Side-chain substitutions in a minibinder for a bacterial DUF559 domain-containing protein

The target is a bacterial DUF559 domain-containing protein.

Target sequence: MPIQKNLLQSNFHLPYNPKLIERAKELRKNMTPAEKKLWNEYLKNFKFRVFRQRPIDNFIVDFYCPSLKLVIEVDGDSHFTPEGKNYDMERTEMLKGYGLKMMRFTNNDVLKNFAGVCGIIEELIASSNNL

Starting binder: SIKEEIANELETMVLLVEEGYMRLARLIRKRGGEDAEEQLRILRRIAMPALKAIYKALDEVQQ

The predicted pose of the binder on its target:
């Protein structure tokens, strides 16, 4: 049974602020070049259903794979400042509180080392299947 | 493009269906009663085919 088809049956339903629905729609229209590349060349045809710009709690995550309980974020260099790192830690702790795994890549990772990004994601799939 | 606009609307529709299902399921559980489990089963029979249809449409548009 496909994992995505059983989300309602598994009771794996994440709360989110419905006011974010329209913002999420706008973000899907305005994805960054790195987000577009990762989506169009890999995640769109991924083995498991992936949602783009998905509301979770009071945040919108770049990519969400319910079957793997996985969030993938593509962030610019500002997240590596002390202020950006603190924000990212708070966001990461919130996602872990919902039982979600987080992968974070830079724009340069996706644009200039795409094979490496895909390889890391494939390693996660391999680990999940061994459990 | 029109295909991207359709995909975006379908992704939004998934969220709306999920939210409606979760809100109604929560209310049914809160009310309780002898018929609560049957009502949850009926709700699931409505929601799951709707979500599956949207997922299929997404697969076709995003391929």

All structures and outcomes here are computed predictions about the interface, not measurements.

Q: The first round puts asparagine in place of Asp59, which forms a salt bridge from the binder's second helix to target Arg49. Is this a stronger or weaker candidate?

A: Neither; it is predicted to be equivalent. Asn59 hydrogen bonds to the same arginine, which may compensate for the lost charge pairing. The starting design remains the reference, the best so far, on which each variant is built.

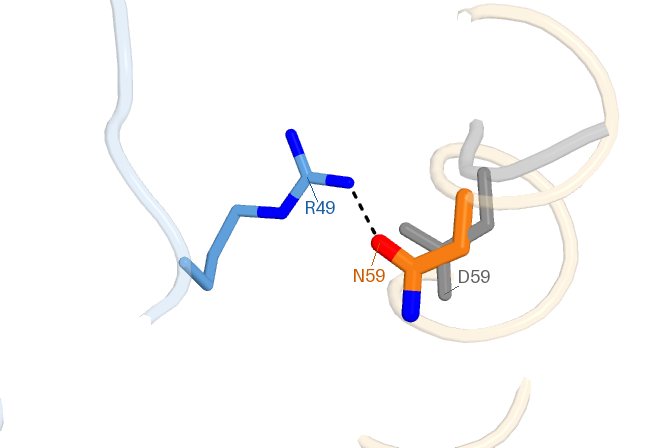
Asparagine in place of Asp59 beside target Arg49, with the old side chain gray, the new one orange and target residues blue. Only one of the repeated predictions is pictured each time, with dashes for its possible hydrogen bonds; the discussion ignores those that don't recur across predictions.

Q: With lysine in place of Arg41, a second-helix residue without lasting target contact, does the binder hold more tightly than the reference?

A: No, predicted binding is essentially unchanged. Lysine keeps the charge and likewise finds no partner. Arg41 stays.

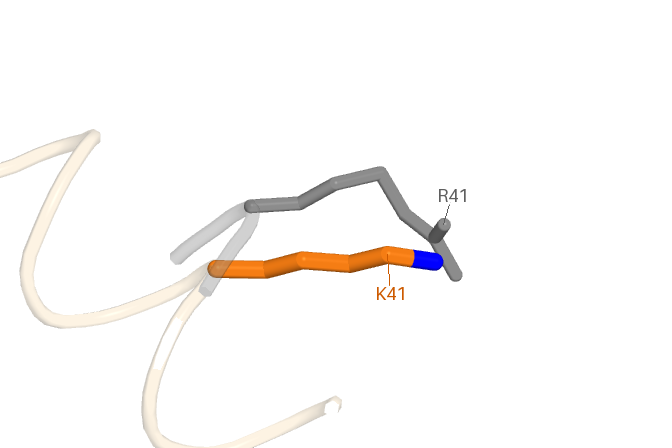
Lysine in place of Arg41, with no target residue close enough to draw.

Q: Does valine in place of Arg23, which grazes target Pro18 from the first helix, disrupt association?

A: No, modelled association is about the same. Valine makes no consistent contact, suggesting that the arginine's light touch matters little. The reference stands.

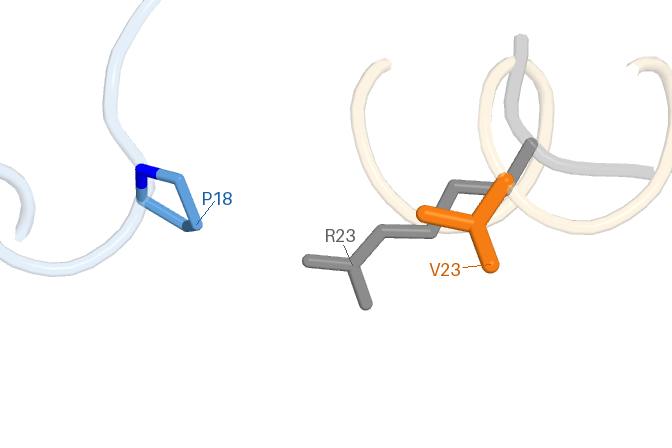
Valine in place of Arg23, near target Pro18.

Q: First-helix Glu11 lies against target Arg28 and forms a salt bridge with target Arg52. Is binding better with glutamine in its place?

A: No, it is predicted to be worse. Gln11 touches target Arg28 and Phe51 and hydrogen bonds to the Arg52 backbone, but the salt bridge goes, as does the one from binder Glu4. These arginines probably favor a negative partner, and Glu11 stays.

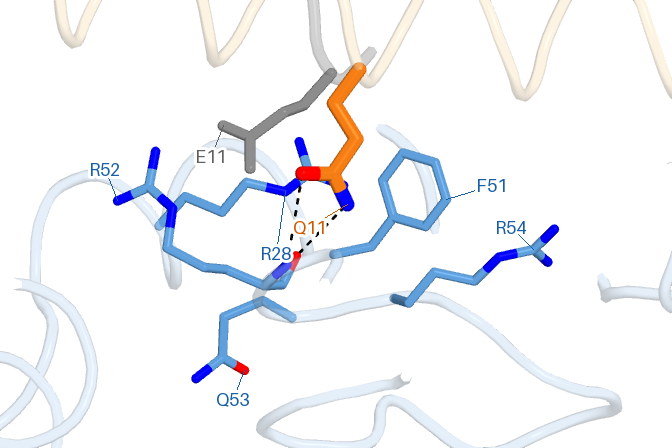
Glutamine in place of Glu11, among target Arg28, Phe51 and Arg52.

Q: First-helix Leu15 nestles against target Tyr16, Arg54 and Pro55, with a backbone hydrogen bond to that tyrosine. Which way does binding move with phenylalanine in its place?

A: Downward, in the prediction. Phe15 keeps those neighbors and reaches target Ile21, but the hydrogen bond disappears. The ring may be too bulky to let the helix sit properly. Leucine is retained.

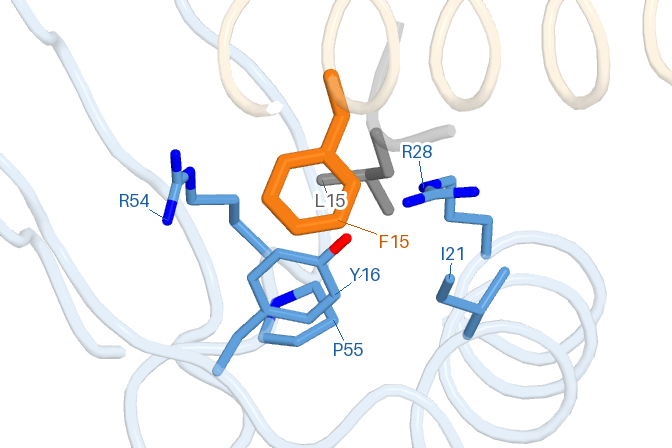
Phenylalanine in place of Leu15, among target Tyr16, Ile21, Arg54 and Pro55.

Q: Near the end of the second helix, Gln62 touches target Trp39 and Lys44 and hydrogen bonds to target Arg49. Does asparagine in its place leave binding better or worse?

A: Far better, by prediction. Asn62 keeps only the Lys44 contact, while binder Glu11 settles against target Arg52 and binder Glu19 against target Pro18. The shorter amide may ease the overall fit, though the contacts do not explain so large a gain. This becomes the reference.

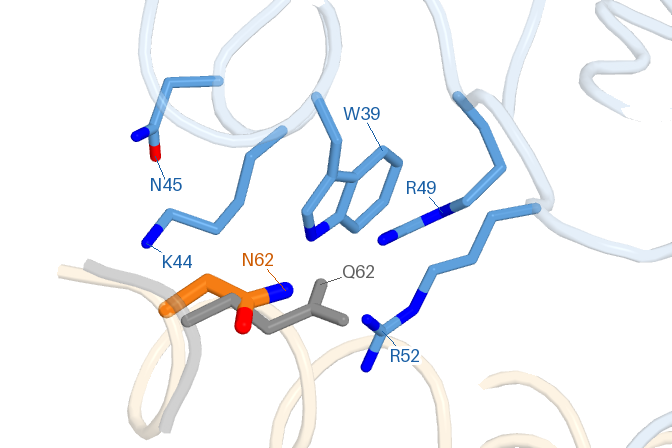
Asparagine in place of Gln62, near target Trp39, Lys44 and Arg49.

Q: Would alanine in place of Arg31, a first-helix residue with no regular target partner, make a stronger or weaker candidate?

A: Neither; the two seem equivalent as modelled. Alanine also stays out of the interface, which likely explains the tie, and is not adopted.

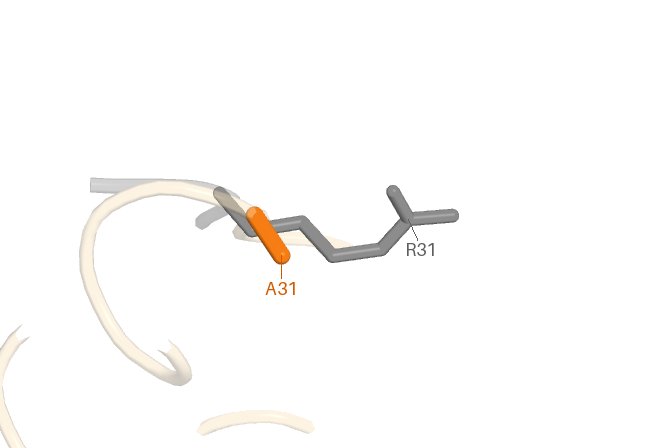
Alanine in place of Arg31, with no target residue within drawing range.

Q: First-helix Leu16 rests against target Ile21. With tyrosine in its place, does the binder hold more tightly than the reference?

A: Yes, tighter binding is predicted. The binder's new Tyr16 keeps that contact and hydrogen bonds to Glu22 on the same target helix, while binder Glu18 gains a hydrogen bond to the target's own Tyr16. A ring tipped with a hydroxyl plausibly suits adjoining nonpolar and acidic residues. The substitution is carried forward.

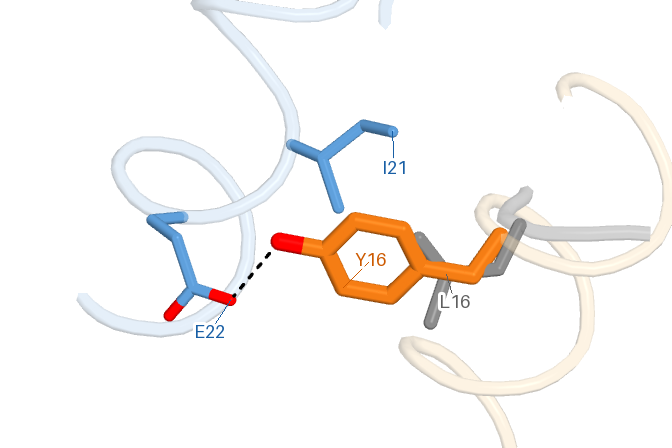
Tyrosine in place of Leu16, beside target Ile21 and Glu22.

Q: Does tyrosine in place of Asn62, which leans on target Lys44, disrupt association?

A: Yes, computed association is weaker. Tyr62 reaches target Trp39, Lys44 and Arg49 and hydrogen bonds to target Arg52, but the binder shifts position. As with glutamine, a longer reach may come at the expense of overall fit. Asn62 stays.

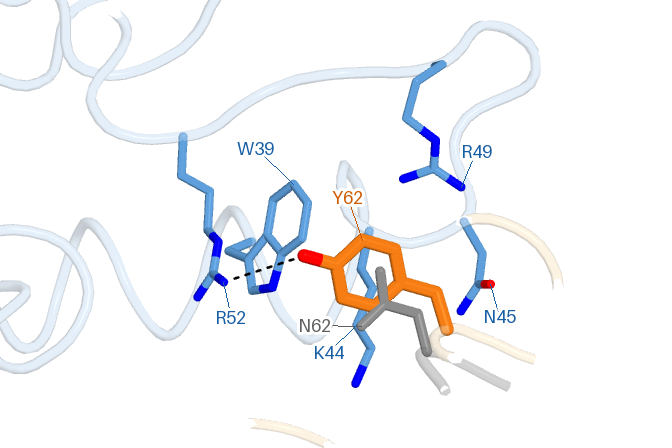
Tyrosine in place of Asn62, among target Trp39, Lys44, Arg49 and Arg52.

Q: Binder Leu15 now touches target Tyr16, Ile21, Arg54 and Pro55 and retains its backbone hydrogen bond. Is binding better with isoleucine in its place?

A: No, it is predicted to be far worse. Ile15 has the same neighbors, but the binder shifts and that hydrogen bond is lost, along with those from binder Tyr16 and Glu18. Branching next to the backbone probably gives the wrong shape for this site. Leucine remains.

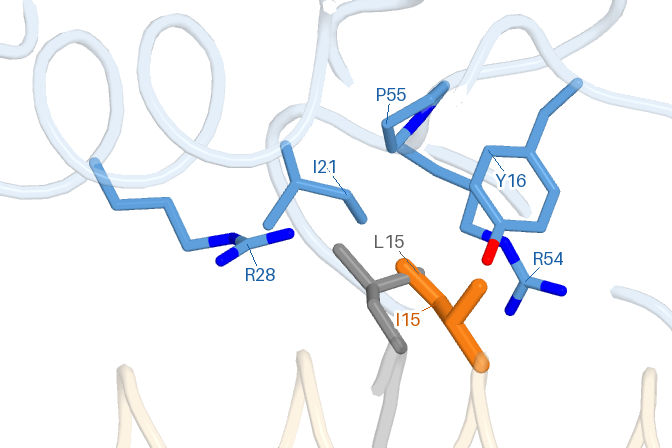
Isoleucine in place of Leu15, among target Tyr16, Ile21, Arg54 and Pro55.

Q: On the first helix, Asn8 hydrogen bonds to target Arg28 and the Lys25 backbone, while Glu18 hydrogen bonds to target Tyr16 and forms a salt bridge with target Arg54. Which way does binding move with glutamate in place of Asn8 and methionine in place of Glu18?

A: Sharply downward, as computed. The binder cannot be placed reliably, so its new contacts are unknown. Disturbing these polar anchors is a likely cause, but neither substitution can be blamed alone. Neither is kept.

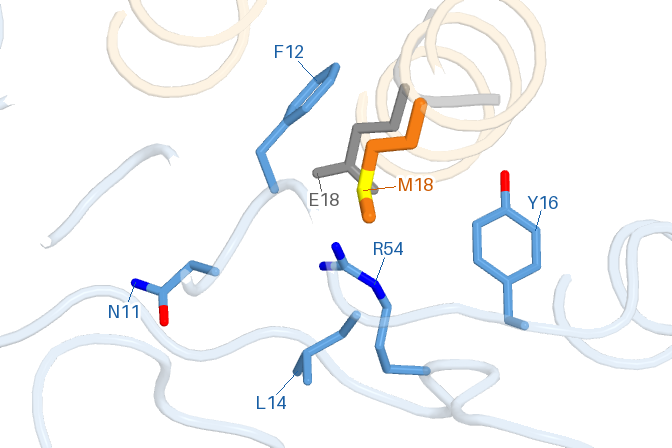
Methionine in place of Glu18, near target Phe12, Tyr16 and Arg54.

Q: First-helix Glu4 forms a salt bridge with target Arg52, and binder Asn62 meets target Lys44. Is binding better or worse with glutamine in place of Glu4 and serine in place of Asn62?

A: Worse, by prediction. Each new residue only brushes its partner. The lost charge, the shorter reach or both could be responsible, and the reference stands.

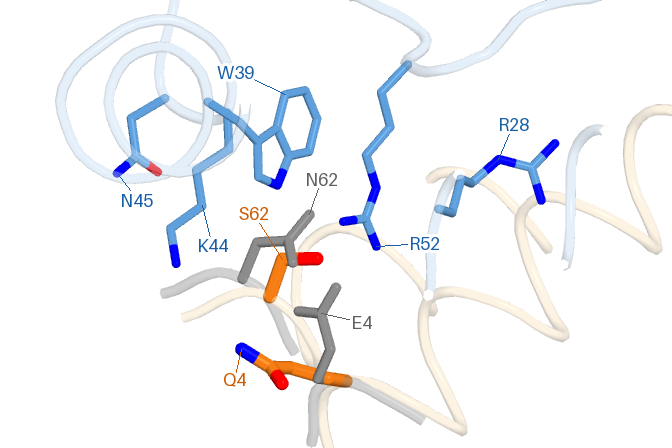
Serine in place of Asn62 and glutamine in place of Glu4, with target residues including Lys44 and Arg52.

Q: First-helix Glu19 touches target Pro18, while second-helix Pro49 has no persistent target contact. Would alanine in place of Glu19, with arginine in place of Pro49, make a stronger or weaker candidate?

A: Stronger, the prediction suggests. Ala19 still touches Pro18 and the binder's new Arg49 finds no partner, so contacts do not explain the gain. Removing a proline may steady the helix, and alanine favors helices too, but their effects cannot be separated. Both enter the reference.

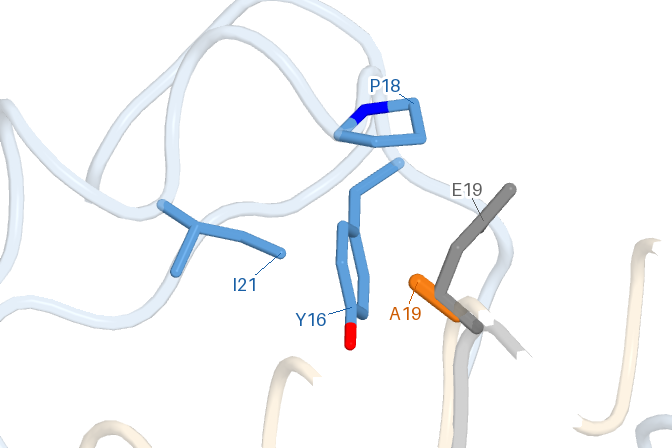
Alanine in place of Glu19, near target Tyr16, Pro18 and Ile21.

Q: Second-helix Arg44 skims target Asn11 and Phe12. Does leucine in its place tighten binding?

A: No, predicted binding is essentially unchanged. Leu44 meets target Leu7 while binder Met48 loses touch with target Phe12, perhaps an even trade. Arg44 stays.

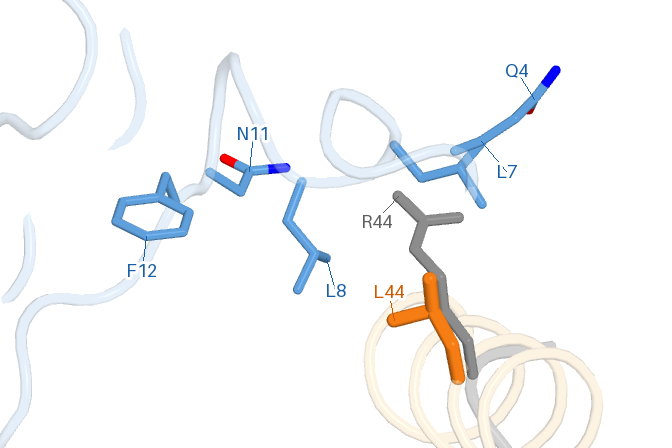
Leucine in place of Arg44, near target Leu7, Asn11 and Phe12.

Q: Does serine in place of Val14, which lightly contacts target Phe51 and Arg54 from the first helix, disrupt association?

A: No, modelled association is about equal. Serine makes no lasting contact, so valine probably contributes little here. The reference is unchanged.

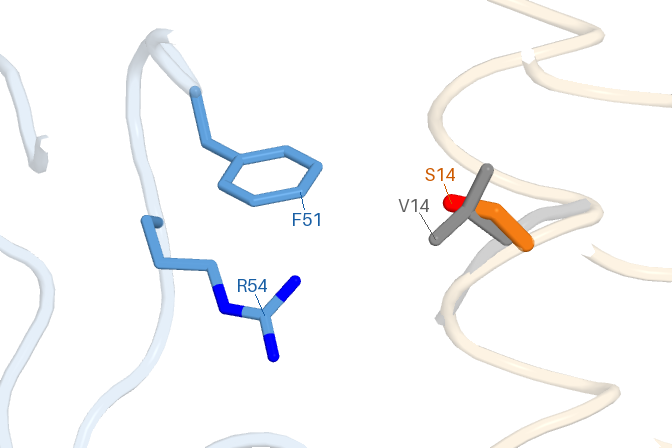
Serine in place of Val14, near target Phe51 and Arg54.

Q: First-helix Met22 lies against His13 in a target loop. Is binding better with arginine in its place?

A: Not better; it is predicted to be about the same. Arg22 hydrogen bonds to the His13 backbone and touches target Pro15, apparently exchanging one modest interaction for another. Met22 stays.

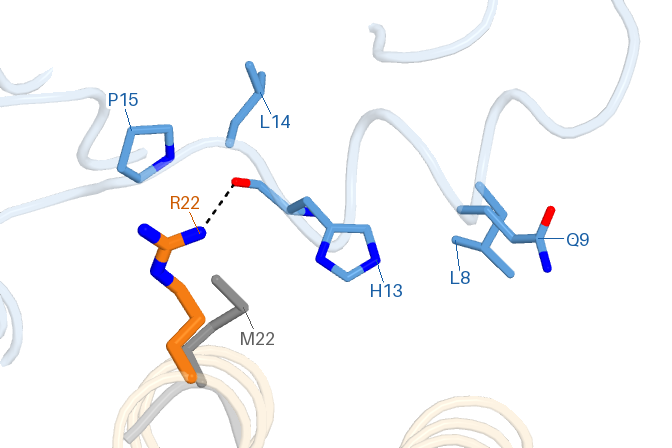
Arginine in place of Met22, near target His13 and Pro15.

The best design overall carries tyrosine in place of Leu16, alanine in place of Glu19, arginine in place of Pro49 and asparagine in place of Gln62. Its interface is confidently modelled, and it is predicted to bind far better than the start.

Final binder: SIKEEIANELETMVLYVEAGYMRLARLIRKRGGEDAEEQLRILRRIAMRALKAIYKALDEVNQ

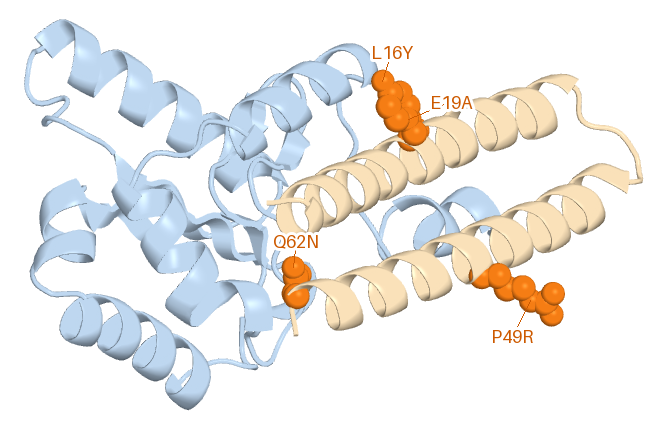
The final complex, with the target pale blue, the binder pale orange and side chains that differ from the start as orange spheres.

The predictions favor a binder whose first helix carries most of the interface. At its center is Leu15, fitted among target Tyr16, Ile21, Arg54 and Pro55, with a tyrosine at binder position 16 reaching target Ile21 and Glu22. Glutamates at binder positions 4, 9, 11 and 18 pair with the basic surface of target Lys25, Arg28, Arg52 and Arg54, and binder Asn8 and Thr12 add hydrogen bonds. Among these polar residues, only Glu11 is tested alone.

On the second helix, Met48, Leu51 and Tyr55 cover target Phe12 and Phe51, position 59 accepts aspartate or asparagine, and position 62 does best with a compact asparagine. Binder Ala19 and Arg49 are favored as a pair, while positions 14, 22, 23, 31, 41 and 44 tolerate the substitutions tried. The predictions argue against phenylalanine or isoleucine at 15, neutralizing Glu11, larger residues at 62, and the paired substitutions tried at 8 and 18 or at 4 and 62.